A phenylalanine, flanked by an asparagine and a valine on a β-strand, marked the binding site on small ribosomal subunit protein uS8 from Salinibacter ruber. The site extended across a helix to a loop, and the binder was a 70-residue miniprotein with two helices.

Target sequence: MSGISDPVSNYMAQLRNAQEAEQTYVDIPASKLKRAMTQILLEKGYIKNFVNIDDEKQGLLRVYLKYDEYDQPAIRMLERVSRPGRREYADSDNLPEVKNGLGIVILSTSRGVMSDKEARRFGVGGEVLAKVF

Starting binder sequence: SSEEELAEYQEALAKTREQQREVREEYREVEARLEEEGDEDAEFDLALLARMYRGYVEGERRWLELIARV

In silico complex, binder last:
């Protein structure tokens, strides 16, 4: 058990492990940040859907995983970028690209959690949380 | 089974619709504070809530598509 001090790494590991086990869905302890990242994954077509489940605590985020016609995960790559011990930031005019724009970057900005496309449109930079393909 | 899958998706749809209502209600509350008190931070909150609402609307559409295929 690792990543107790890095909830984003834990979230990503839970997604990765569930995909490798070919699960239909995975339940992850909810948080505002995880919910926002999950909404971006849905909007970009990386997951089938999600739902929040009230469990009288912080809640559970149930993520329904998406697989292609060959039973391969729709999420091909999840890379953690900024970490608690080494934060990584980018300006709106110098955002990293993933697979020549075919993937996405998820950022935490002063205007919320958003994709690199949205950050560029709003002209904001921020902490680079993850790269997805 | 198809019956279990359908029941699960219908329950998830209902929860998604509840979450839509909650976000819409919060949006109205923040909007009223902006008009009444002129709270500049309310514009940022409204943008965040609008993003959340858009996410739940997309989620609802996806649940309906899944249900139709069962």

All structures and binding effects here were predicted by computation, and none was measured.

At the start, the binder's first helix placed Glu8, Lys15 and Gln19 against target Tyr64, Val51 and Asn52, respectively. On its second helix, Tyr56 rested on that target phenylalanine, Phe50, Trp63 lay against target Asn49 and Tyr64, and Arg51 formed salt bridges with target Glu43 and Glu118.

## Candidate 1: Q19H and F44Q

With Q19H and F44Q, predicted binding was weaker than for the starting design, which remained the running best. Binder Gln19 had hydrogen-bonded to the backbone of target Asn52, while Phe44, on the second helix, had grazed target Ser110. The candidate could not be placed reliably on the target, so the effect of each replacement was unknown.

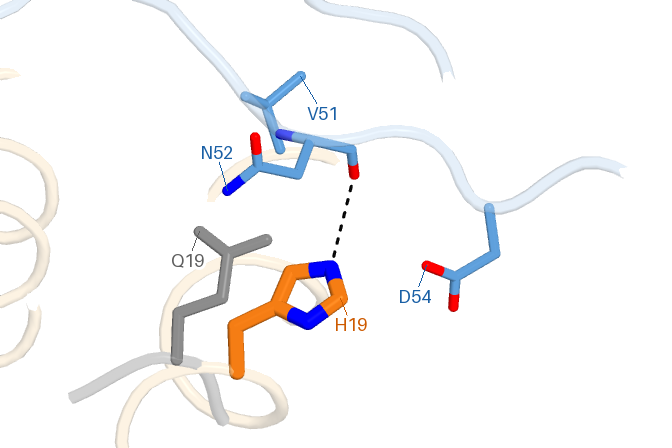
The Q19H replacement, with the old side chain in gray, the new one in orange, and target Val51, Asn52 and Asp54 in blue. Here and below, any dashes link polar atoms that lie close in one sampled model; only those that persist from model to model count as bonds in the text.

## Candidate 2: F44Y and G59A

F44Y and G59A greatly improved the modelled interface, and this candidate became the running best. Binder Tyr44 settled against target Ser110, which phenylalanine had only brushed. Further along the second helix, Ala59 kept glycine's backbone hydrogen bond to target Asn49 and added contact with Phe50. Alanine's methyl group can fill a small gap and favors a helix, although either replacement could have supplied the gain.

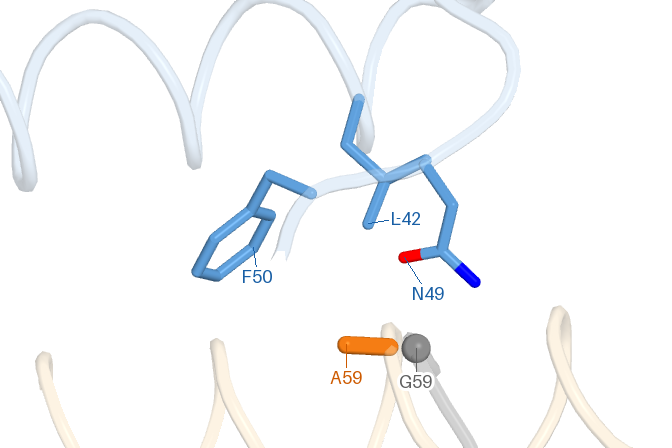
G59A beside target Leu42, Asn49 and Phe50.

## Candidate 3: E8R and W63T

Predicted binding became much weaker with E8R and W63T, and neither was kept. Binder Glu8 had hydrogen-bonded to target Tyr64, and binder Trp63 had covered both that tyrosine and Asn49. No dependable arrangement emerged, but reversing a charge and removing a broad ring plausibly disrupted this patch from both helices.

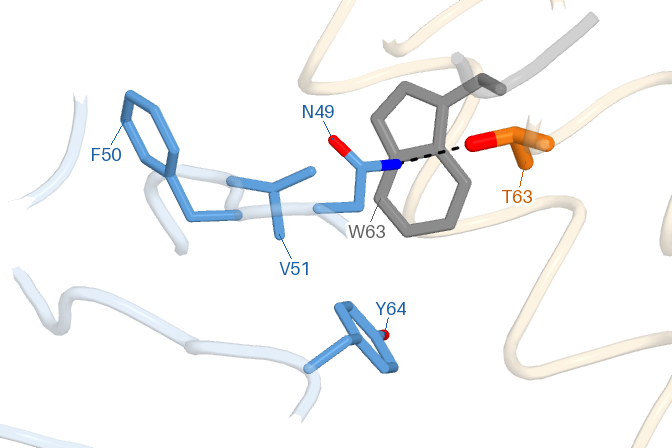
W63T with target Asn49, Phe50, Val51 and Tyr64.

## Candidate 4: Y56W and W63Y

The aromatic exchanges Y56W and W63Y made the modelled interface deteriorate sharply and were dropped. Binder Tyr56 had combined contact with target Phe50 and a hydrogen bond to Asn52, while binder Trp63 had lain over target Asn49 and Tyr64. The new contacts were uncertain, but aromatic character alone seemed insufficient at one or both positions.

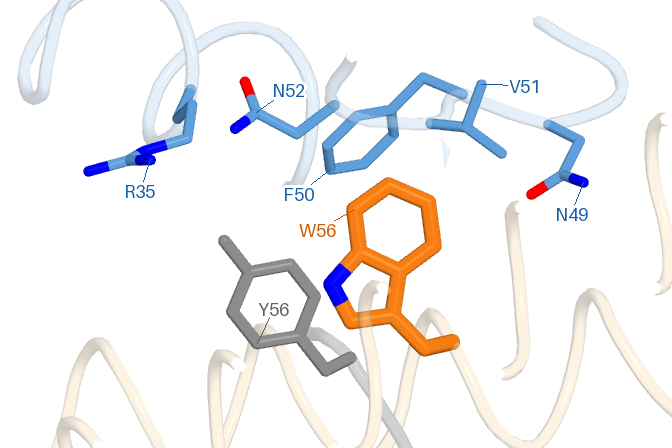
Y56W near target Arg35, Phe50 and Asn52.

## Candidate 5: Q19M and L66G

Q19M with L66G gave much weaker predicted binding, so the running best stood. Binder Gln19 had made hydrogen bonds to target Asn52, and Leu66, late in the second helix, had leaned on target Lys48. Methionine lacks glutamine's amide, and glycine offers no side chain and tends to loosen helices. Either might have mattered, but no trustworthy complex was available to show it.

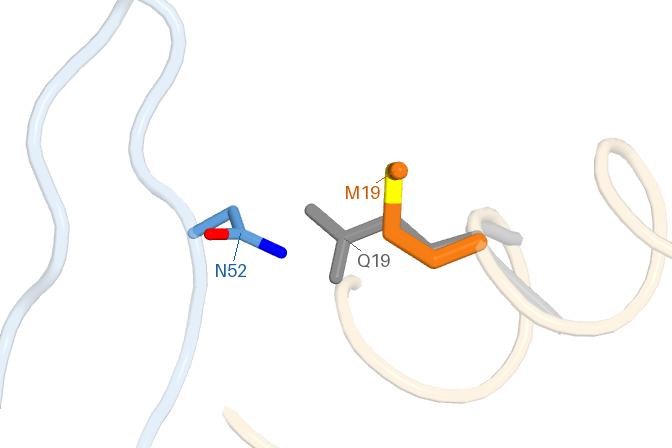
Q19M near target Asn52, with the candidate laid onto the earlier design's pose.

## Candidate 6: Y9N and K15V

The modelled interface deteriorated greatly with Y9N and K15V, both on the first helix, and they were discarded. Binder Tyr9 had skimmed target Lys48 and Tyr64, whereas Asn9 found no lasting partner. Binder Lys15 had spanned target Val51 and Ile53, but the shorter valine reached only Val51.

Binder Glu8 also lost its hold on target Tyr64. New salt bridges from binder Arg54 to target Glu43 and Glu118 apparently could not compensate.

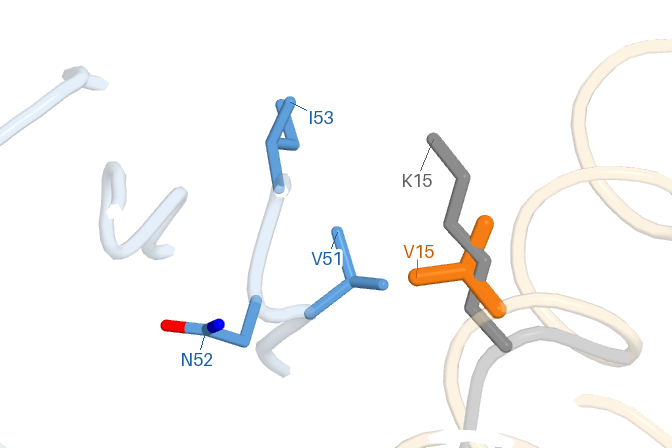
K15V alongside target Val51, Asn52 and Ile53.

## Candidate 7: Q19W and A59E

Q19W and A59E left predicted binding far weaker and were not carried forward. Binder Gln19 had hydrogen-bonded to target Asn52, and binder Ala59 had sat against target Phe50, close enough for its backbone to bond with Asn49. So close an approach probably left little room for a charged glutamate. The candidate's placement was unresolved, however, and the bulky tryptophan may also have contributed.

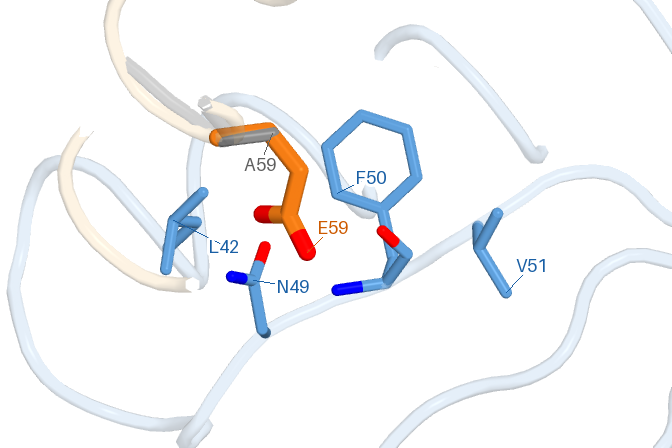
A59E laid onto the earlier design's pose, with target Leu42, Asn49, Phe50 and Val51.

## Candidate 8: Y56D and A59M

Combining Y56D with A59M caused a large deterioration of the modelled interface, leaving the running best unchanged. Binder Tyr56 and Ala59 had both touched target Phe50. Although the new geometry could not be established, aspartate removed a ring and methionine added bulk, which may have spoiled the fit around that phenylalanine.

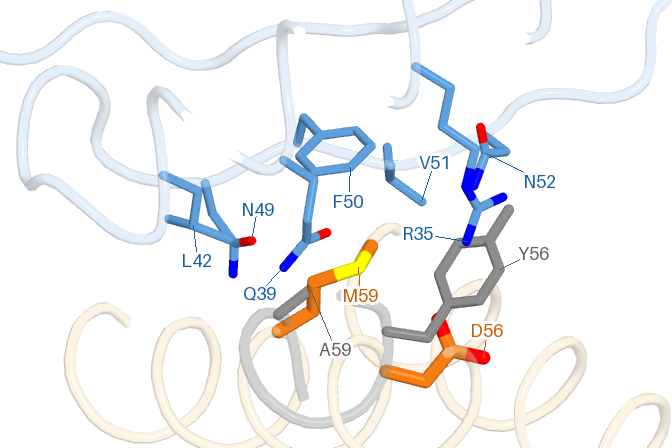
A59M and Y56D with target residues including Arg35, Leu42, Phe50 and Asn52.

## Candidate 9: A47G and M52I

Predicted binding was stronger with A47G and M52I, and both second-helix replacements joined the running best. Binder Met52 had only grazed target Gln39, but Ile52 nestled against Lys32, Arg35 and Ala36 on the target helix. Its branched hydrocarbon probably suited the alanine and the nonpolar stems of the two basic residues.

Binder Gly47 lightly touched target Arg111 and Gly112, where alanine had made no consistent contact. Nearby, binder Glu43 met target Arg111, and binder Tyr44 gained contact with target Gly112 and a backbone-to-backbone hydrogen bond with Ser110. Removing a methyl group may have let the helix approach this loop, though the two effects were not separated.

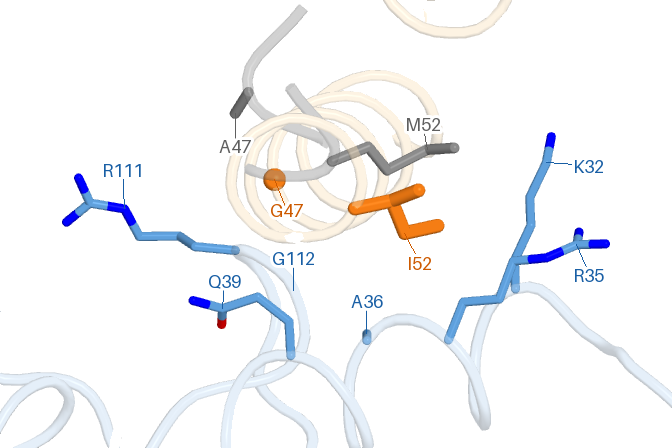
M52I and A47G with target Lys32, Arg35, Ala36, Gln39, Arg111 and Gly112.

## Candidate 10: L48E and Y56L

L48E and Y56L made predicted binding much weaker and were set aside. On the second helix, Leu48 had contacted target Lys32, Ala36 and Val113, a largely nonpolar surface where glutamate found no stable partner. Binder Leu56 scarcely reached target Asn52, losing tyrosine's hydrogen bond there and its contact with Phe50. The binder also shifted, and its Glu26 lost a salt bridge to target Lys32, suggesting that one or both original residues had helped position it.

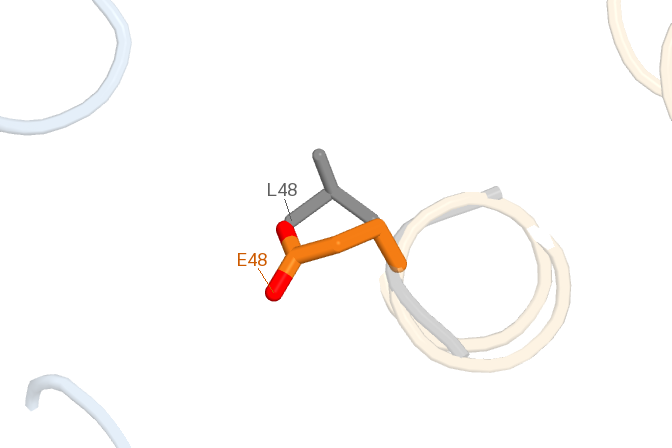
L48E with the old binder laid onto the new pose and no target residue near enough to draw.

## Candidate 11: R51Q and I52V

After R51Q and I52V, the modelled interface deteriorated severely, and the running best was retained. Binder Arg51 had stretched across target Ala36, Gln39, Ile40 and Val113 while pairing with Glu43 and Glu118. The shorter, neutral glutamine kept only the hydrogen bond to the Val113 backbone. Binder Val52 merely brushed target Arg35 and Gln39, without isoleucine's close fit. Lost charge pairing and lost packing were both plausible causes.

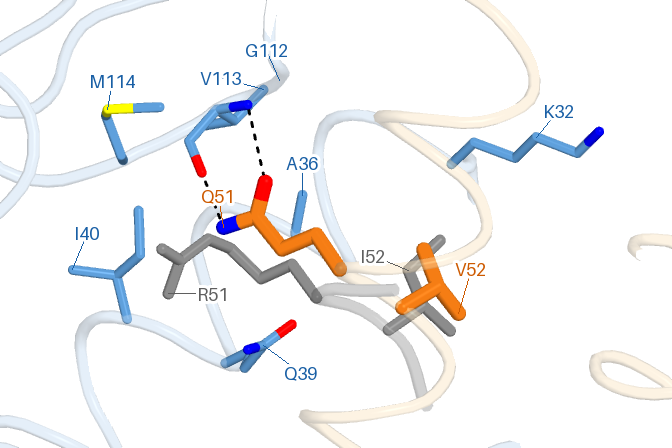
R51Q and I52V with target residues including Ala36, Gln39, Ile40 and Val113.

## Candidate 12: Y44T and W63S

Y44T together with W63S produced far weaker predicted binding and was rejected. Binder Tyr44 had held the target loop at Ser110 and Gly112. Binder Trp63 had covered target Asn49, Val51 and Tyr64 and hydrogen-bonded to the Phe50 backbone. No convincing complex was obtained, perhaps because small polar residues could not replace rings at two widely separated patches.

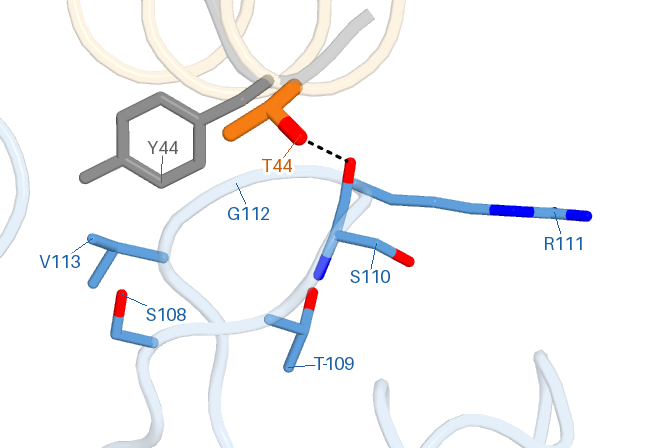
Y44T beside the target segment from Ser108 to Val113.

## Candidate 13: D45E and A59S

With D45E and A59S, predicted binding was essentially unchanged, and neither was adopted. On the second helix, Glu45 formed a salt bridge to target Lys32, where aspartate had had no regular partner. Binder Ser59 preserved alanine's contacts and added hydrogen bonds to target Asn49 and the Phe50 backbone, while binder Trp63 lost its own bond to that backbone. This exchange, along with the cost of taking polar groups out of water, may have cancelled the gains.

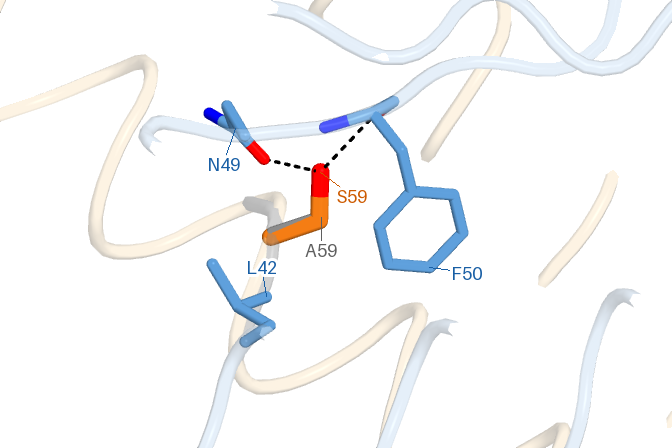
A59S next to target Leu42, Asn49 and Phe50.

## Candidate 14: A12Y and L49P

A12Y and L49P brought a steep deterioration in the modelled interface and were not retained. On the first helix, Tyr12 kept alanine's contact with target Val51 and added hydrogen bonds to target Arg62 and Tyr64. Binder Pro49, however, lost leucine's contact with target Lys32, and binder Tyr44 lost its backbone bond to target Ser110. Proline lacks a backbone amide hydrogen and may have distorted the second helix, although the tyrosine could not be cleared of blame.

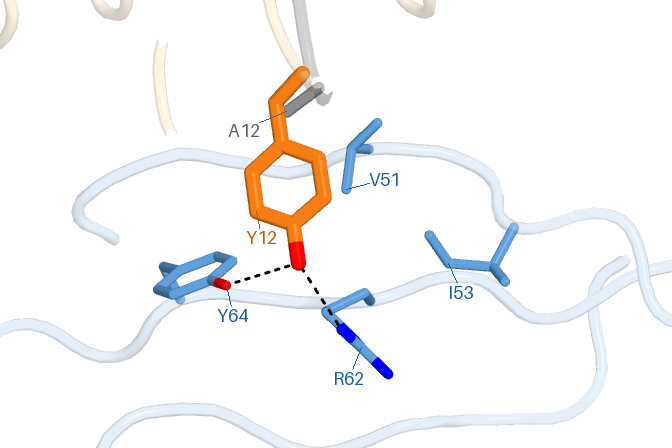
A12Y with target Val51, Ile53, Arg62 and Tyr64.

## Candidate 15: Q19T and L48W

Q19T and L48W weakened predicted binding, and the running best stayed in place. Binder Thr19 only skimmed target Asn52, on which glutamine had rested. Binder Trp48 kept leucine's contacts with target Lys32 and Ala36 but missed Val113. The backbone bond to target Ser110 and the salt bridge to Lys32 also disappeared, suggesting that the large ring fitted poorly between helix and loop.

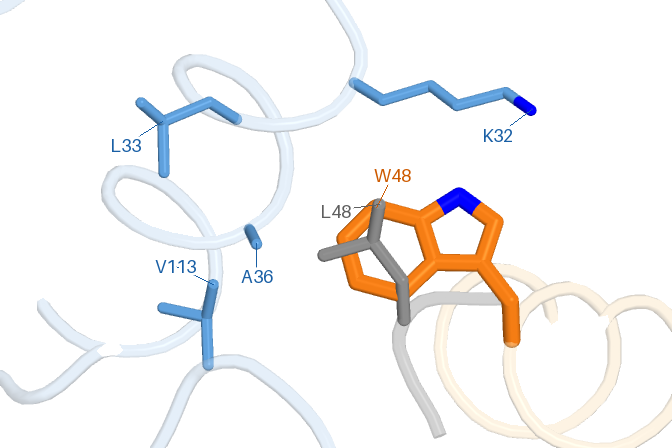
L48W among target Lys32, Leu33, Ala36 and Val113.

## Candidate 16: Q19S and E58D

The modelled interface improved with Q19S and E58D, making this candidate the running best. Binder Ser19 retained only a trace of glutamine's contact with target Asn52. On the second helix, Glu58 had lain against target Leu42 and Glu43, whereas Asp58 hydrogen-bonded to target Gln39 but sat near the like charge of Glu43.

Binder Tyr56 gained a hydrogen bond to target Arg35, while binder Arg51 lost its salt bridge to target Glu43. These mixed changes did not clearly explain the improvement.

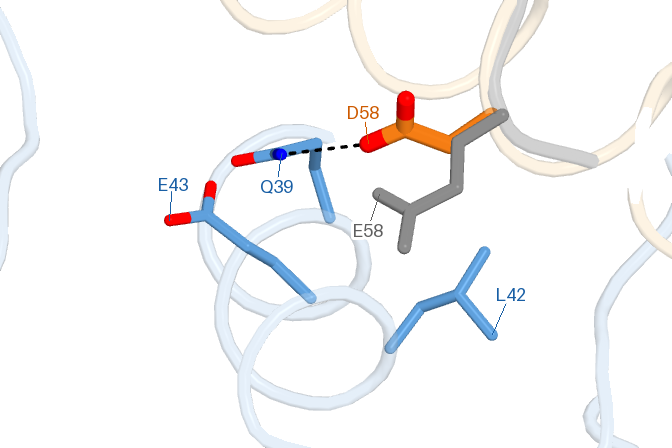
E58D with target Gln39, Leu42 and Glu43.

## The resulting design

Candidate 16 was the overall best. It carried Q19S, F44Y, A47G, M52I, E58D and G59A, its interface was modelled with confidence, and its predicted binding was far stronger than at the start.

Final binder sequence: SSEEELAEYQEALAKTRESQREVREEYREVEARLEEEGDEDAEYDLGLLARIYRGYVDAERRWLELIARV

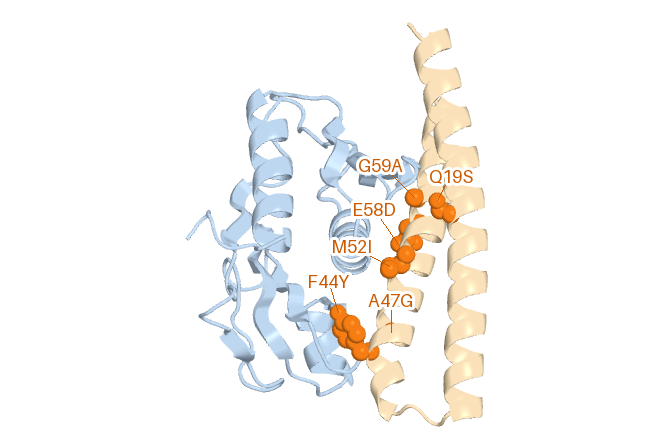
The whole final complex, with the target in pale blue, the binder in pale orange and side chains that differ from the start as orange spheres.

## What the predictions favored

The binder's second helix carried most of the interface. At its center, the predictions favored a long, positive Arg51 reaching target Glu118 and the Val113 backbone, with the medium-sized nonpolar Leu48 and Ile52 around target Lys32. At the target loop, they favored an aromatic binder Tyr44 with a minimal Gly47 nearby.

Around target Phe50, the preferred arrangement was binder Tyr56 and Trp63 with a small residue at position 59, where alanine was kept and serine appeared tolerated. Binder Glu8 and Lys15 added support along the target strands. Short polar residues at binder positions 19 and 58 were favored as a pair.

The predictions disfavored candidates that shrank or exchanged the rings at binder positions 56 and 63, removed the ring at 44, put bulk or charge at 48 or 59, shortened 15, 51 or 52, or introduced proline into the second helix. Because every replacement was tested alongside another, each single-position preference remained an inference.